# Mutating a nanobody against a Mycobacterium avium replication-relaxation family protein

Target, the M. avium protein (possibly a single domain): MTTPNTGGSDRLHVVLLRLLADHHNALTTAQLRDLATEDLDRVGGVPLVNEVVYRALRTLLRRGTVRRHRSGGRHVQWSLTPSGRAAVHTESRAQ

Starting nanobody, numbered sequentially along the chain: QVQLQESGGGLVQAGGSLRLSCAASRSIIRRMTRNWYRQPPGMQRELVATITKDGSTKYADSVKGRFTISRDRARNTVYLQMNSLKPEDTGVYYCNASLYVEDDGSTLDYWGQGTQVTVSS

This is the structural model for those sequences.
């Protein structure tokens, strides 16, 4: 009985949470895709598409670690909840 | 959070050289375009040099042939080598990292605090 590692999708979830923690403002899905693509390119991966990033964000939304904003703009923005910020800090301390 | 920190400014005689450095706190900005701007006394901030994620460079006409922007990816640092300095190069030099997202037309920007360059005649 150990902490499960569910592979690539968990990696994307961790990257998205860290990106949101590194930026004070809410970020769009496309901004997160472009930033996350750079992180994944360090290991030779393929560029992400918006749909994959959006699905990962929807999962994080269901977990309560991010929130979704539809203020005035054309594009949905994402930010951390208190639970999401705590999750990022736990990862940092485990390092 | 992403932070940029300039260093290497100072006082130099005309004809001299300086090398500015801009260290970034997070490697995740390597897809971002890196720029140097300067603000001469009493004037607006102006673009001096650009280096894209792919290594392409561009320069303001006033500095072409004298200034060189470069990047050390391992150190998350960009440099501005400034040669043949003139008094009109005097100003506060700011580094900037920017990401333009074509899909939604948005831009992310990060700015350093600035470093003073003074070129005496």
């Amino acid at each position: 009985m150990t902490t499960p590692n569910t592979g690539g999708s968990d990696r994307l979830h961790v990257v998205l949470l860290r990106l949101l923690a590194d930026h004070h403002n809410a970020l769009t899905t496309a901004q997160l895709r472009d930033l996350a693509t750079e992180d994944l390119d360090r290991v030779g991966g393929v560029p992400l598409v918006n749909e994959v990033v959006y699905r990962a964000l929807r999962t994080l939304l269901r977990r309560g670690t991010v929130r979704r904003h539809r203020s005035g703009g054309r594009h949905v923005q994402w930010s951390l909840t208190p639970s999401g910020r705590a999750a990022v800090h736990t990862e940092s301390r485990a390092q | 959070q992403v932070q940029l920190q300039e260093s290497g400014g100072g006082l130099v005689q005309a004809g001299g050289s300086l090398r500015l450095s801009c260290a970034a706190s997070r490697s995740i900005i390597r897809r971002m375009t890196r720029n140097w701007y300067r603000q001469p006394p009493g004037m607006q901030r102006e673009l001096v040099a650009t280096i894209t994620k792919d290594g392409s460079t561009k320069y303001a006409d006033s500095v072409k042939g004298r200034f060189t922007i470069s990047r050390d990816r391992a150190r998350n640092t960009v440099y501005l080598q400034m040669n043949s300095l003139k008094p009109e190069d005097t100003g506060v030099y700011y580094c900037n990292a920017s990401l333009y997202v074509e899909d939604d037309g948005s831009t992310l920007d990060y700015w350093g605090q600035g470093t003073q360059v003074t070129v005496s005649s």

All structures and binding effects here are computed estimates that would need confirming by experiment.

## Trial 1: R26Q, R30I, L99I

Together, R26Q, R30I and L99I were predicted to reduce affinity. In CDR1, R26 and R30 had formed salt bridges with target D22 and E38, while L99 in CDR3 lay against target L35. The mutant had no reliable pose. Removing positive charge opposite acidic residues may have hurt, but the mutations cannot be judged separately.

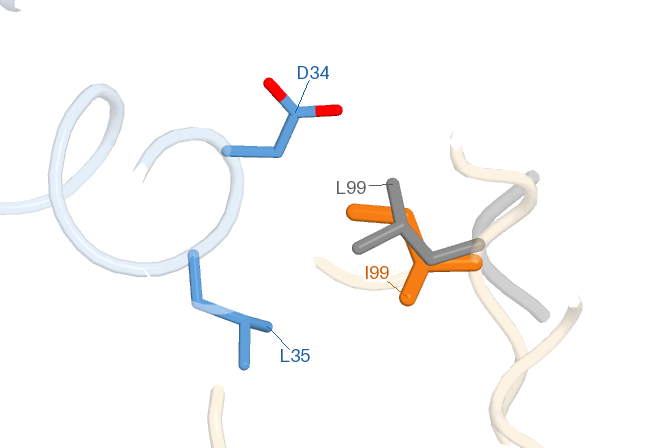
L99I near target D34 and L35, with the old side chain gray, the new one orange and target residues blue. In every panel, a dashed line is a polar contact in that particular model; some don't hold up in repeat predictions, and the text doesn't count them.

## Trial 2: V101S

With V101S, the modelled complex seemed more tightly bound, and this became the working design. The CDR3 valine had rested against target A30 and Q31. Serine kept the A30 contact and hydrogen-bonded to target D34, suggesting that a hydroxyl suited this partly polar spot. Nearby, binder D103 gained a hydrogen bond to target N50, and binder D104 settled against A30.

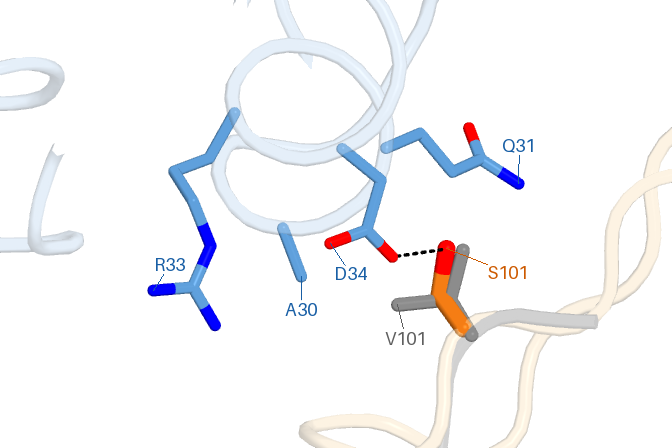
V101S with target A30, Q31, R33 and D34.

## Trial 3: R30K

Under R30K, interaction with the target was predicted to be essentially unaffected, and arginine stayed. It had packed against and salt-bridged target E38, but also sat near the positive target R42. Lysine made no lasting contact. Perhaps losing the attraction and relieving the repulsion roughly cancelled.

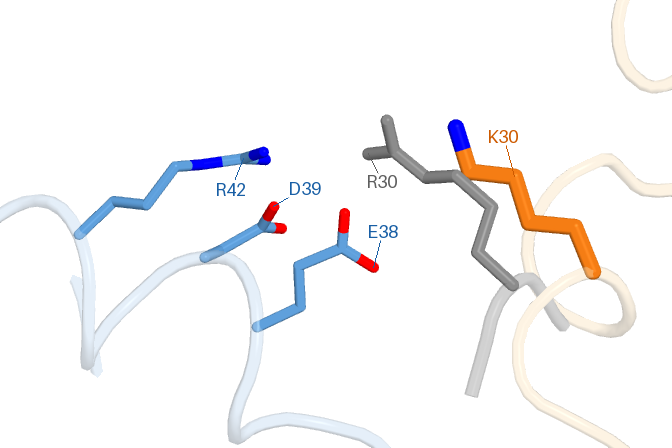
R30K with target E38, D39 and R42.

## Trial 4: R26T, L99Q, D103Y

With R26T, L99Q and D103Y, the binder was predicted to bind far less tightly. These replaced the arginine paired with target D22, the leucine against target D34 and L35, and the aspartate engaging target R33 and N50. No dependable pose emerged, and any of the mutations could have been responsible.

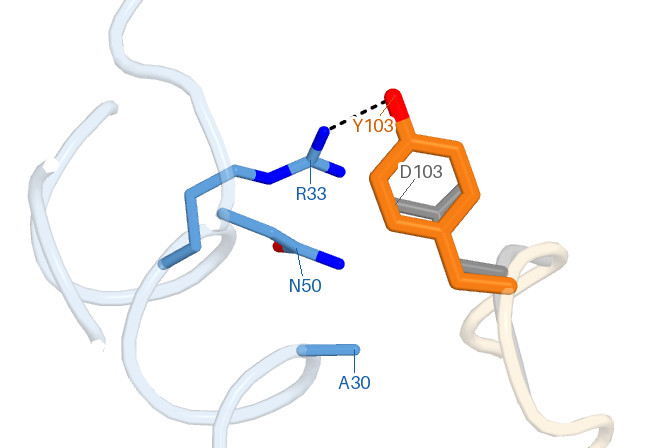
D103Y with target A30, R33 and N50.

## Trial 5: S106A

Relative to the working design, S106A strongly disfavored complex formation in the prediction. This CDR3 serine had hydrogen-bonded to target Q31, and the alanine mutant could not be placed with confidence. Alanine is simply serine without its hydroxyl, so that group probably helped hold the loop against the target.

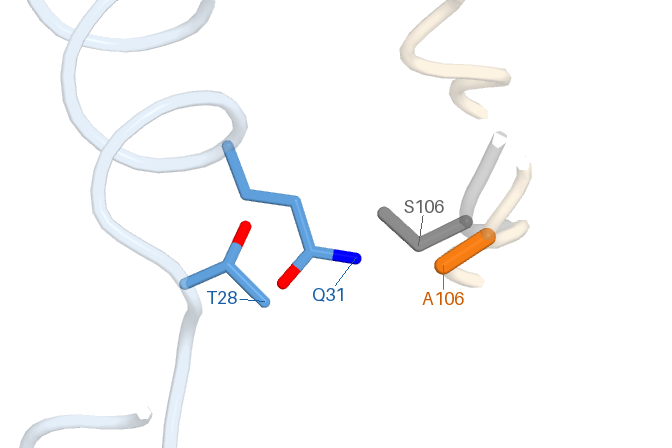
S106A with target T28 and Q31.

## Trial 6: D103E

D103E came out as affinity-neutral in the calculation and was not kept. Aspartate had made a salt bridge with target R33 and a hydrogen bond to target N50. The longer glutamate lost the bridge but kept the hydrogen bond and packed against N50, suggesting that the R33 pairing was replaceable.

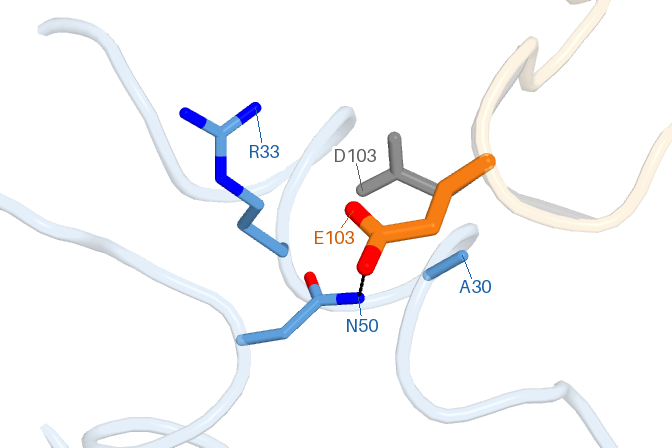
D103E with target A30, R33 and N50.

## Trial 7: I28R

With I28R, the complex was predicted to be more tightly bound, so the mutation joined the working design. In CDR1, isoleucine had only leaned on target L19. Arginine packed against target R18 and L19, formed salt bridges with target D22 and D39, and made a backbone hydrogen bond to target H23. Reaching those acids apparently outweighed the like charge of R18.

Binder V2 also gained contact with H23, binder R31 with target L35, and the backbone of binder R30 hydrogen-bonded to target E38.

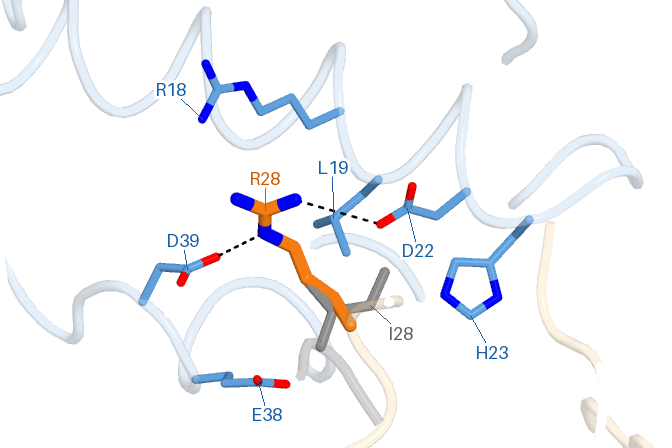
I28R with target R18, L19, D22, H23, E38 and D39.

## Trial 8: R31I

Under R31I, the predicted interaction was disfavored, and the mutation was set aside. This CDR1 arginine had lain along target L35, T37 and E38, hydrogen-bonding to T37. Isoleucine packed against target D34, L35 and E38 without that bond. The neighboring contacts of binder V2 and R28 with target H23 also went, as did the backbone bond from binder R30 to E38. In this background, the swap seemed to unsettle CDR1.

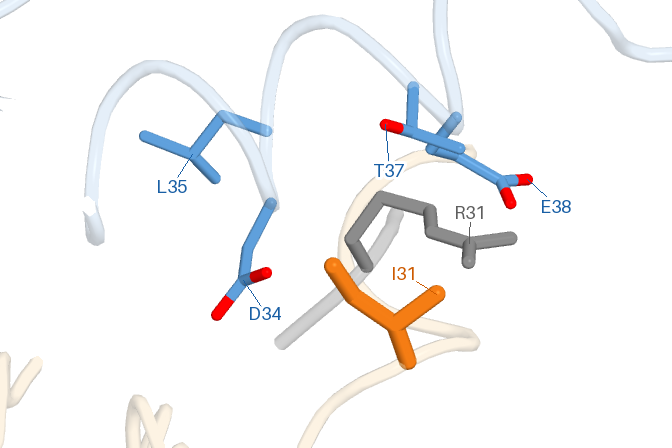
R31I with target D34, L35, T37 and E38.

## Trial 9: R26D

With R26D, the modelled binder appeared to bind less tightly. R26 had no persistent target contact in the working design at this point, and aspartate only grazed target D22. Binder R30 lost its hold on target E38, which paired with binder R31 instead. A negative charge beside an acidic surface may have shifted the loop.

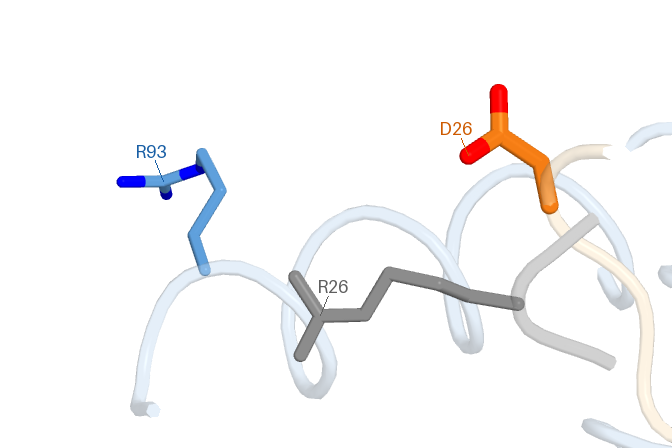
R26D with target R93.

## Trial 10: R31Y, D103Y, D104N

Compared with the working design, R31Y, D103Y and D104N were predicted to strongly disfavor the complex. Binder R31 had contacted target L35, T37 and E38, and binder D103 had engaged target R33 and N50. Binder D104 had hydrogen-bonded to target T28 and, through the backbone, H75. With both loops altered and no trustworthy pose, the cause remained unclear.

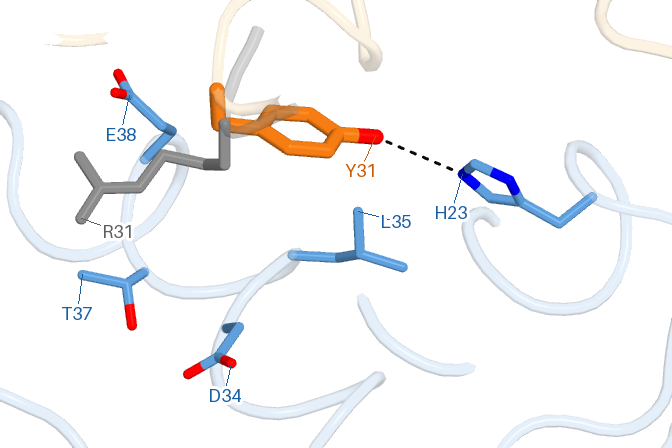
R31Y with target H23, D34, L35, T37 and E38.

## Trial 11: L99Y

L99Y was classed as strongly affinity-reducing in the prediction. Leucine had fitted against Q31, D34 and L35 on a target helix, whereas the tyrosine mutant found no convincing pose. Either the larger ring or its polar hydroxyl could have been the problem.

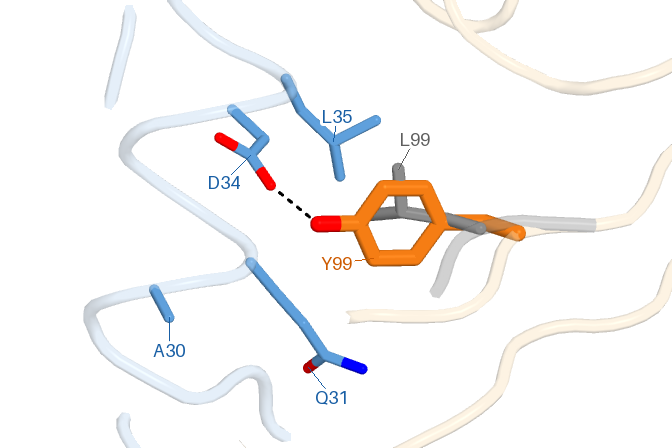
L99Y with target A30, Q31, D34 and L35.

## Trial 12: L99F

With L99F, the computed complex seemed far more loosely bound, again without a reliable pose. Phenylalanine lacks tyrosine's hydroxyl, so that group alone could not explain the previous result. More likely, a rigid aromatic ring did not fit where leucine met target Q31, D34 and L35.

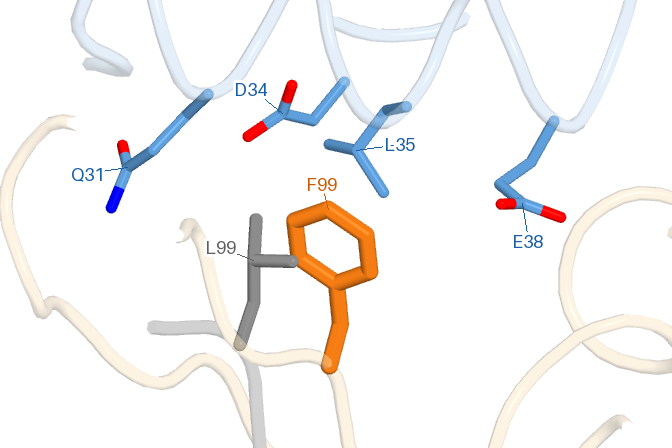
L99F with target Q31, D34, L35 and E38.

## Trial 13: S106R

Under S106R, interaction with the target was predicted to be heavily disfavored. Serine's hydrogen bond to target Q31 gave way to glancing contacts with target T28, Q31, G72, G73 and Q77. Binder S101 and D104 both came off target A30, and new contacts elsewhere, including binder R30 with target D39, evidently did not compensate. As with alanine, the site seemed to miss a short hydroxyl side chain.

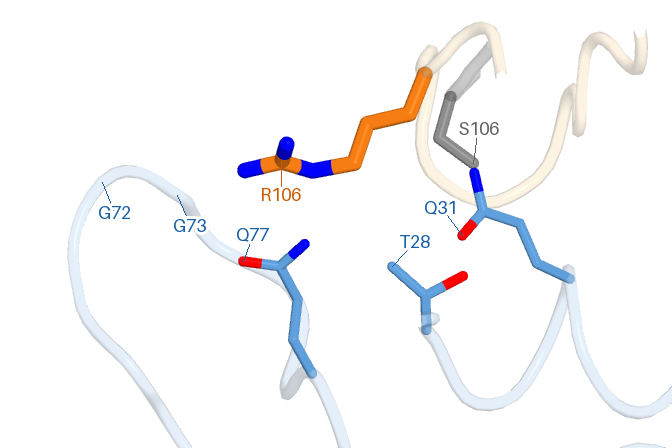
S106R with target T28, Q31, G72, G73 and Q77.

## Trial 14: I29L, D103S, S106T

With I29L, D103S and S106T, the binder was predicted to bind more tightly, and all three were carried forward. Binder position 29 only brushed target H23 and E38, before and after. S103 gave up the salt bridge with target R33 but kept the hydrogen bond to target N50. T106 preserved the bond to target Q31 and added packing against target H75, plausibly through its extra methyl group.

Meanwhile, binder R28 moved away from the like charge of target R18, losing contacts with target L19 and H23. No single mutation could be credited.

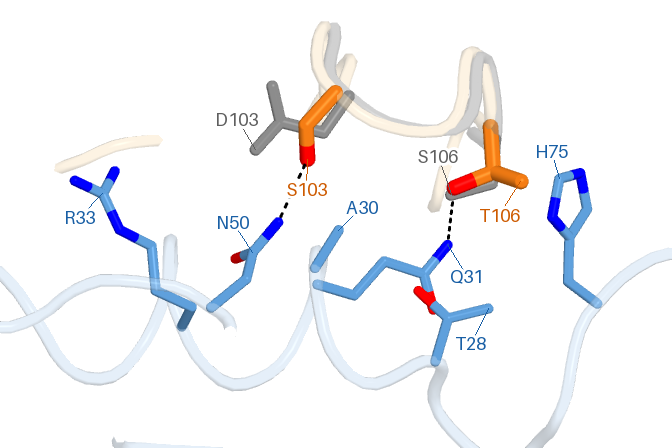
D103S and S106T with target T28, A30, Q31, R33, N50 and H75.

## Trial 15: Y100F

Against the working design, Y100F was predicted to make complex formation much less favorable, and it was not kept. This CDR3 tyrosine had only skimmed target D34, yet the mutant had no dependable pose. The contacts did not explain so large an effect.

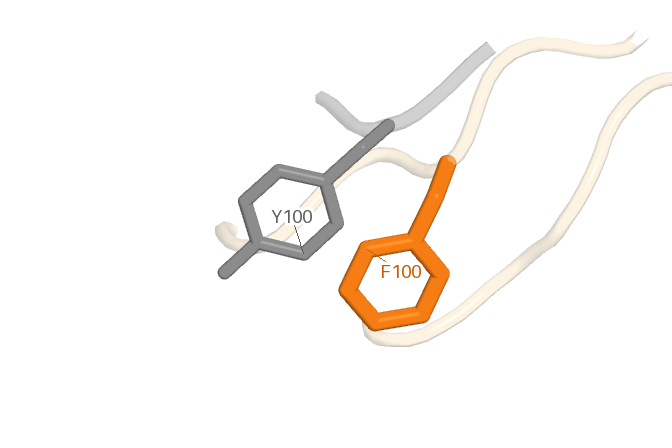
Close-up of Y100F, with no target residue near enough to be drawn.

## Trial 16: R31I, Y100F, E102K

R31I, Y100F and E102K together were predicted to enhance affinity, and all entered the working design. Binder R31 had hydrogen-bonded to the backbone of target D34 but sat near the positive target R33. Isoleucine removed that repulsion and packed against target D34, L35 and E38. F100 still only skimmed D34, while K102 lost glutamate's faint contact with it. Binder L29 gained a backbone hydrogen bond to E38 as binder R30 lost its salt bridge there.

R31I and Y100F had each fared worse alone, so their effects apparently depended on context. E102K removed a negative charge near an acidic surface, which may have helped, but it was never tested alone.

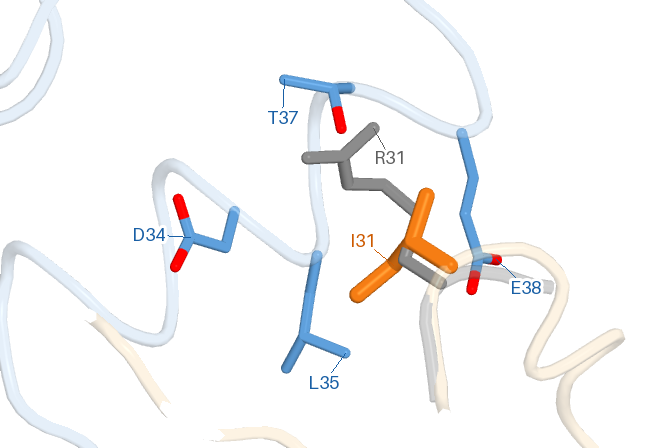
R31I with target D34, L35, T37 and E38.

## Trial 17: R28S, L29Y, T106S

With R28S, L29Y and T106S, the predicted complex was much more loosely bound. Binder R28 had paired with target D39, L29 had made a backbone bond to target E38, and T106 had contacted target Q31 and H75. No reliable pose remained. Serine had been tolerated at 106 earlier, which cast more suspicion on the CDR1 mutations without proving the case.

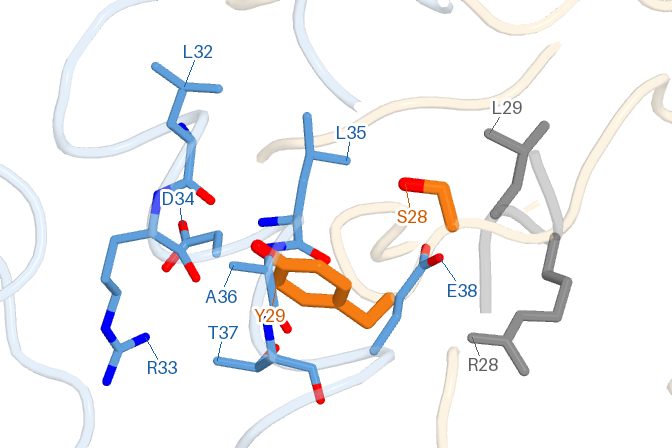
L29Y and R28S laid onto the earlier design's pose, with target residues L32 through E38.

## Trial 18: L29F, D104S, Y110I

Under L29F, D104S and Y110I, the computed interaction was strongly disfavored, and the binder's placement was uncertain. Besides putting a ring at binder position 29, the mutant replaced D104, which had engaged target T28, A30 and H75. It also removed Y110, which had packed against and hydrogen-bonded to target H23. Their separate costs could not be resolved.

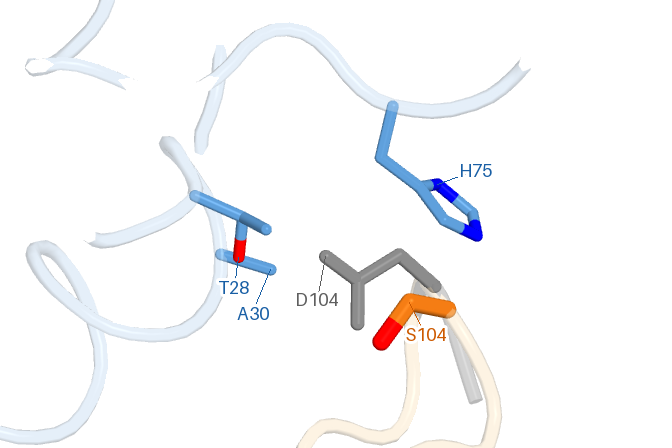
D104S laid onto the earlier design's pose, with target T28, A30 and H75.

## Trial 19: I31V, S101N, Y110D

With I31V, S101N and Y110D, the binder was expected to bind far less tightly, and no credible pose was found. Valine shortened the side chain against target D34, L35 and E38, asparagine enlarged the one between target A30 and D34, and aspartate replaced the ring on target H23. Any of these could have spoiled the fit.

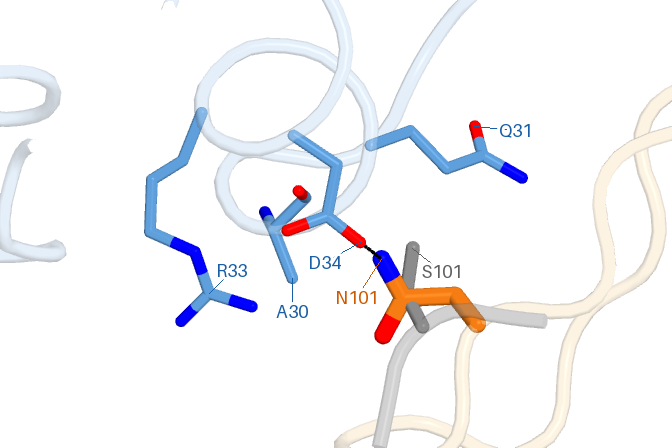
S101N with target A30, Q31, R33 and D34.

## The final design and what the target favors

The best design came from trial 16 and carried I28R, I29L, R31I, Y100F, V101S, E102K, D103S and S106T. It was predicted to bind far better than the start, with a confidently modelled interface.

Final sequence: QVQLQESGGGLVQAGGSLRLSCAASRSRLRIMTRNWYRQPPGMQRELVATITKDGSTKYADSVKGRFTISRDRARNTVYLQMNSLKPEDTGVYYCNASLFSKSDGTTLDYWGQGTQVTVSS

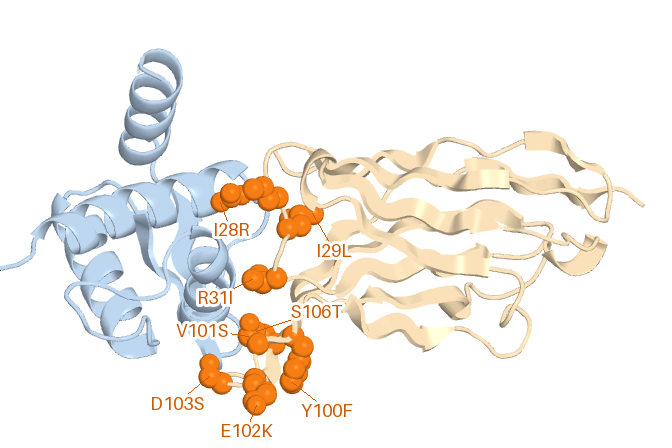
The whole final complex, with the target pale blue, the binder pale orange and side chains that differ from the start as orange spheres.

In CDR1, the predictions favor positive charge facing the target's acids, with binder R26 at D22 and R28 at D39. The backbone at binder positions 29 and 30 holds target E38, making the salt bridge from R30 look dispensable. Binder L99 and I31 supply aliphatic packing on target D34 and L35, although I31 was favored only alongside other mutations.

In CDR3, they favor short polar side chains: binder S101 for target D34, S103 for N50, D104 for T28 and H75, and T106 for Q31. Binder Q1, V2 and Y110 cover target D22 to H24, and binder L108 rests on target L27. These last contacts and those of D104 persisted, but were never probed individually.

The predictions argue against aromatic rings at binder position 99, aspartate at 26, and alanine or arginine in place of the hydroxyl side chain at 106. Tyrosine at 103, aromatics at 29 and replacements of Y110 appeared only in poorly faring combinations, so those warnings are less certain.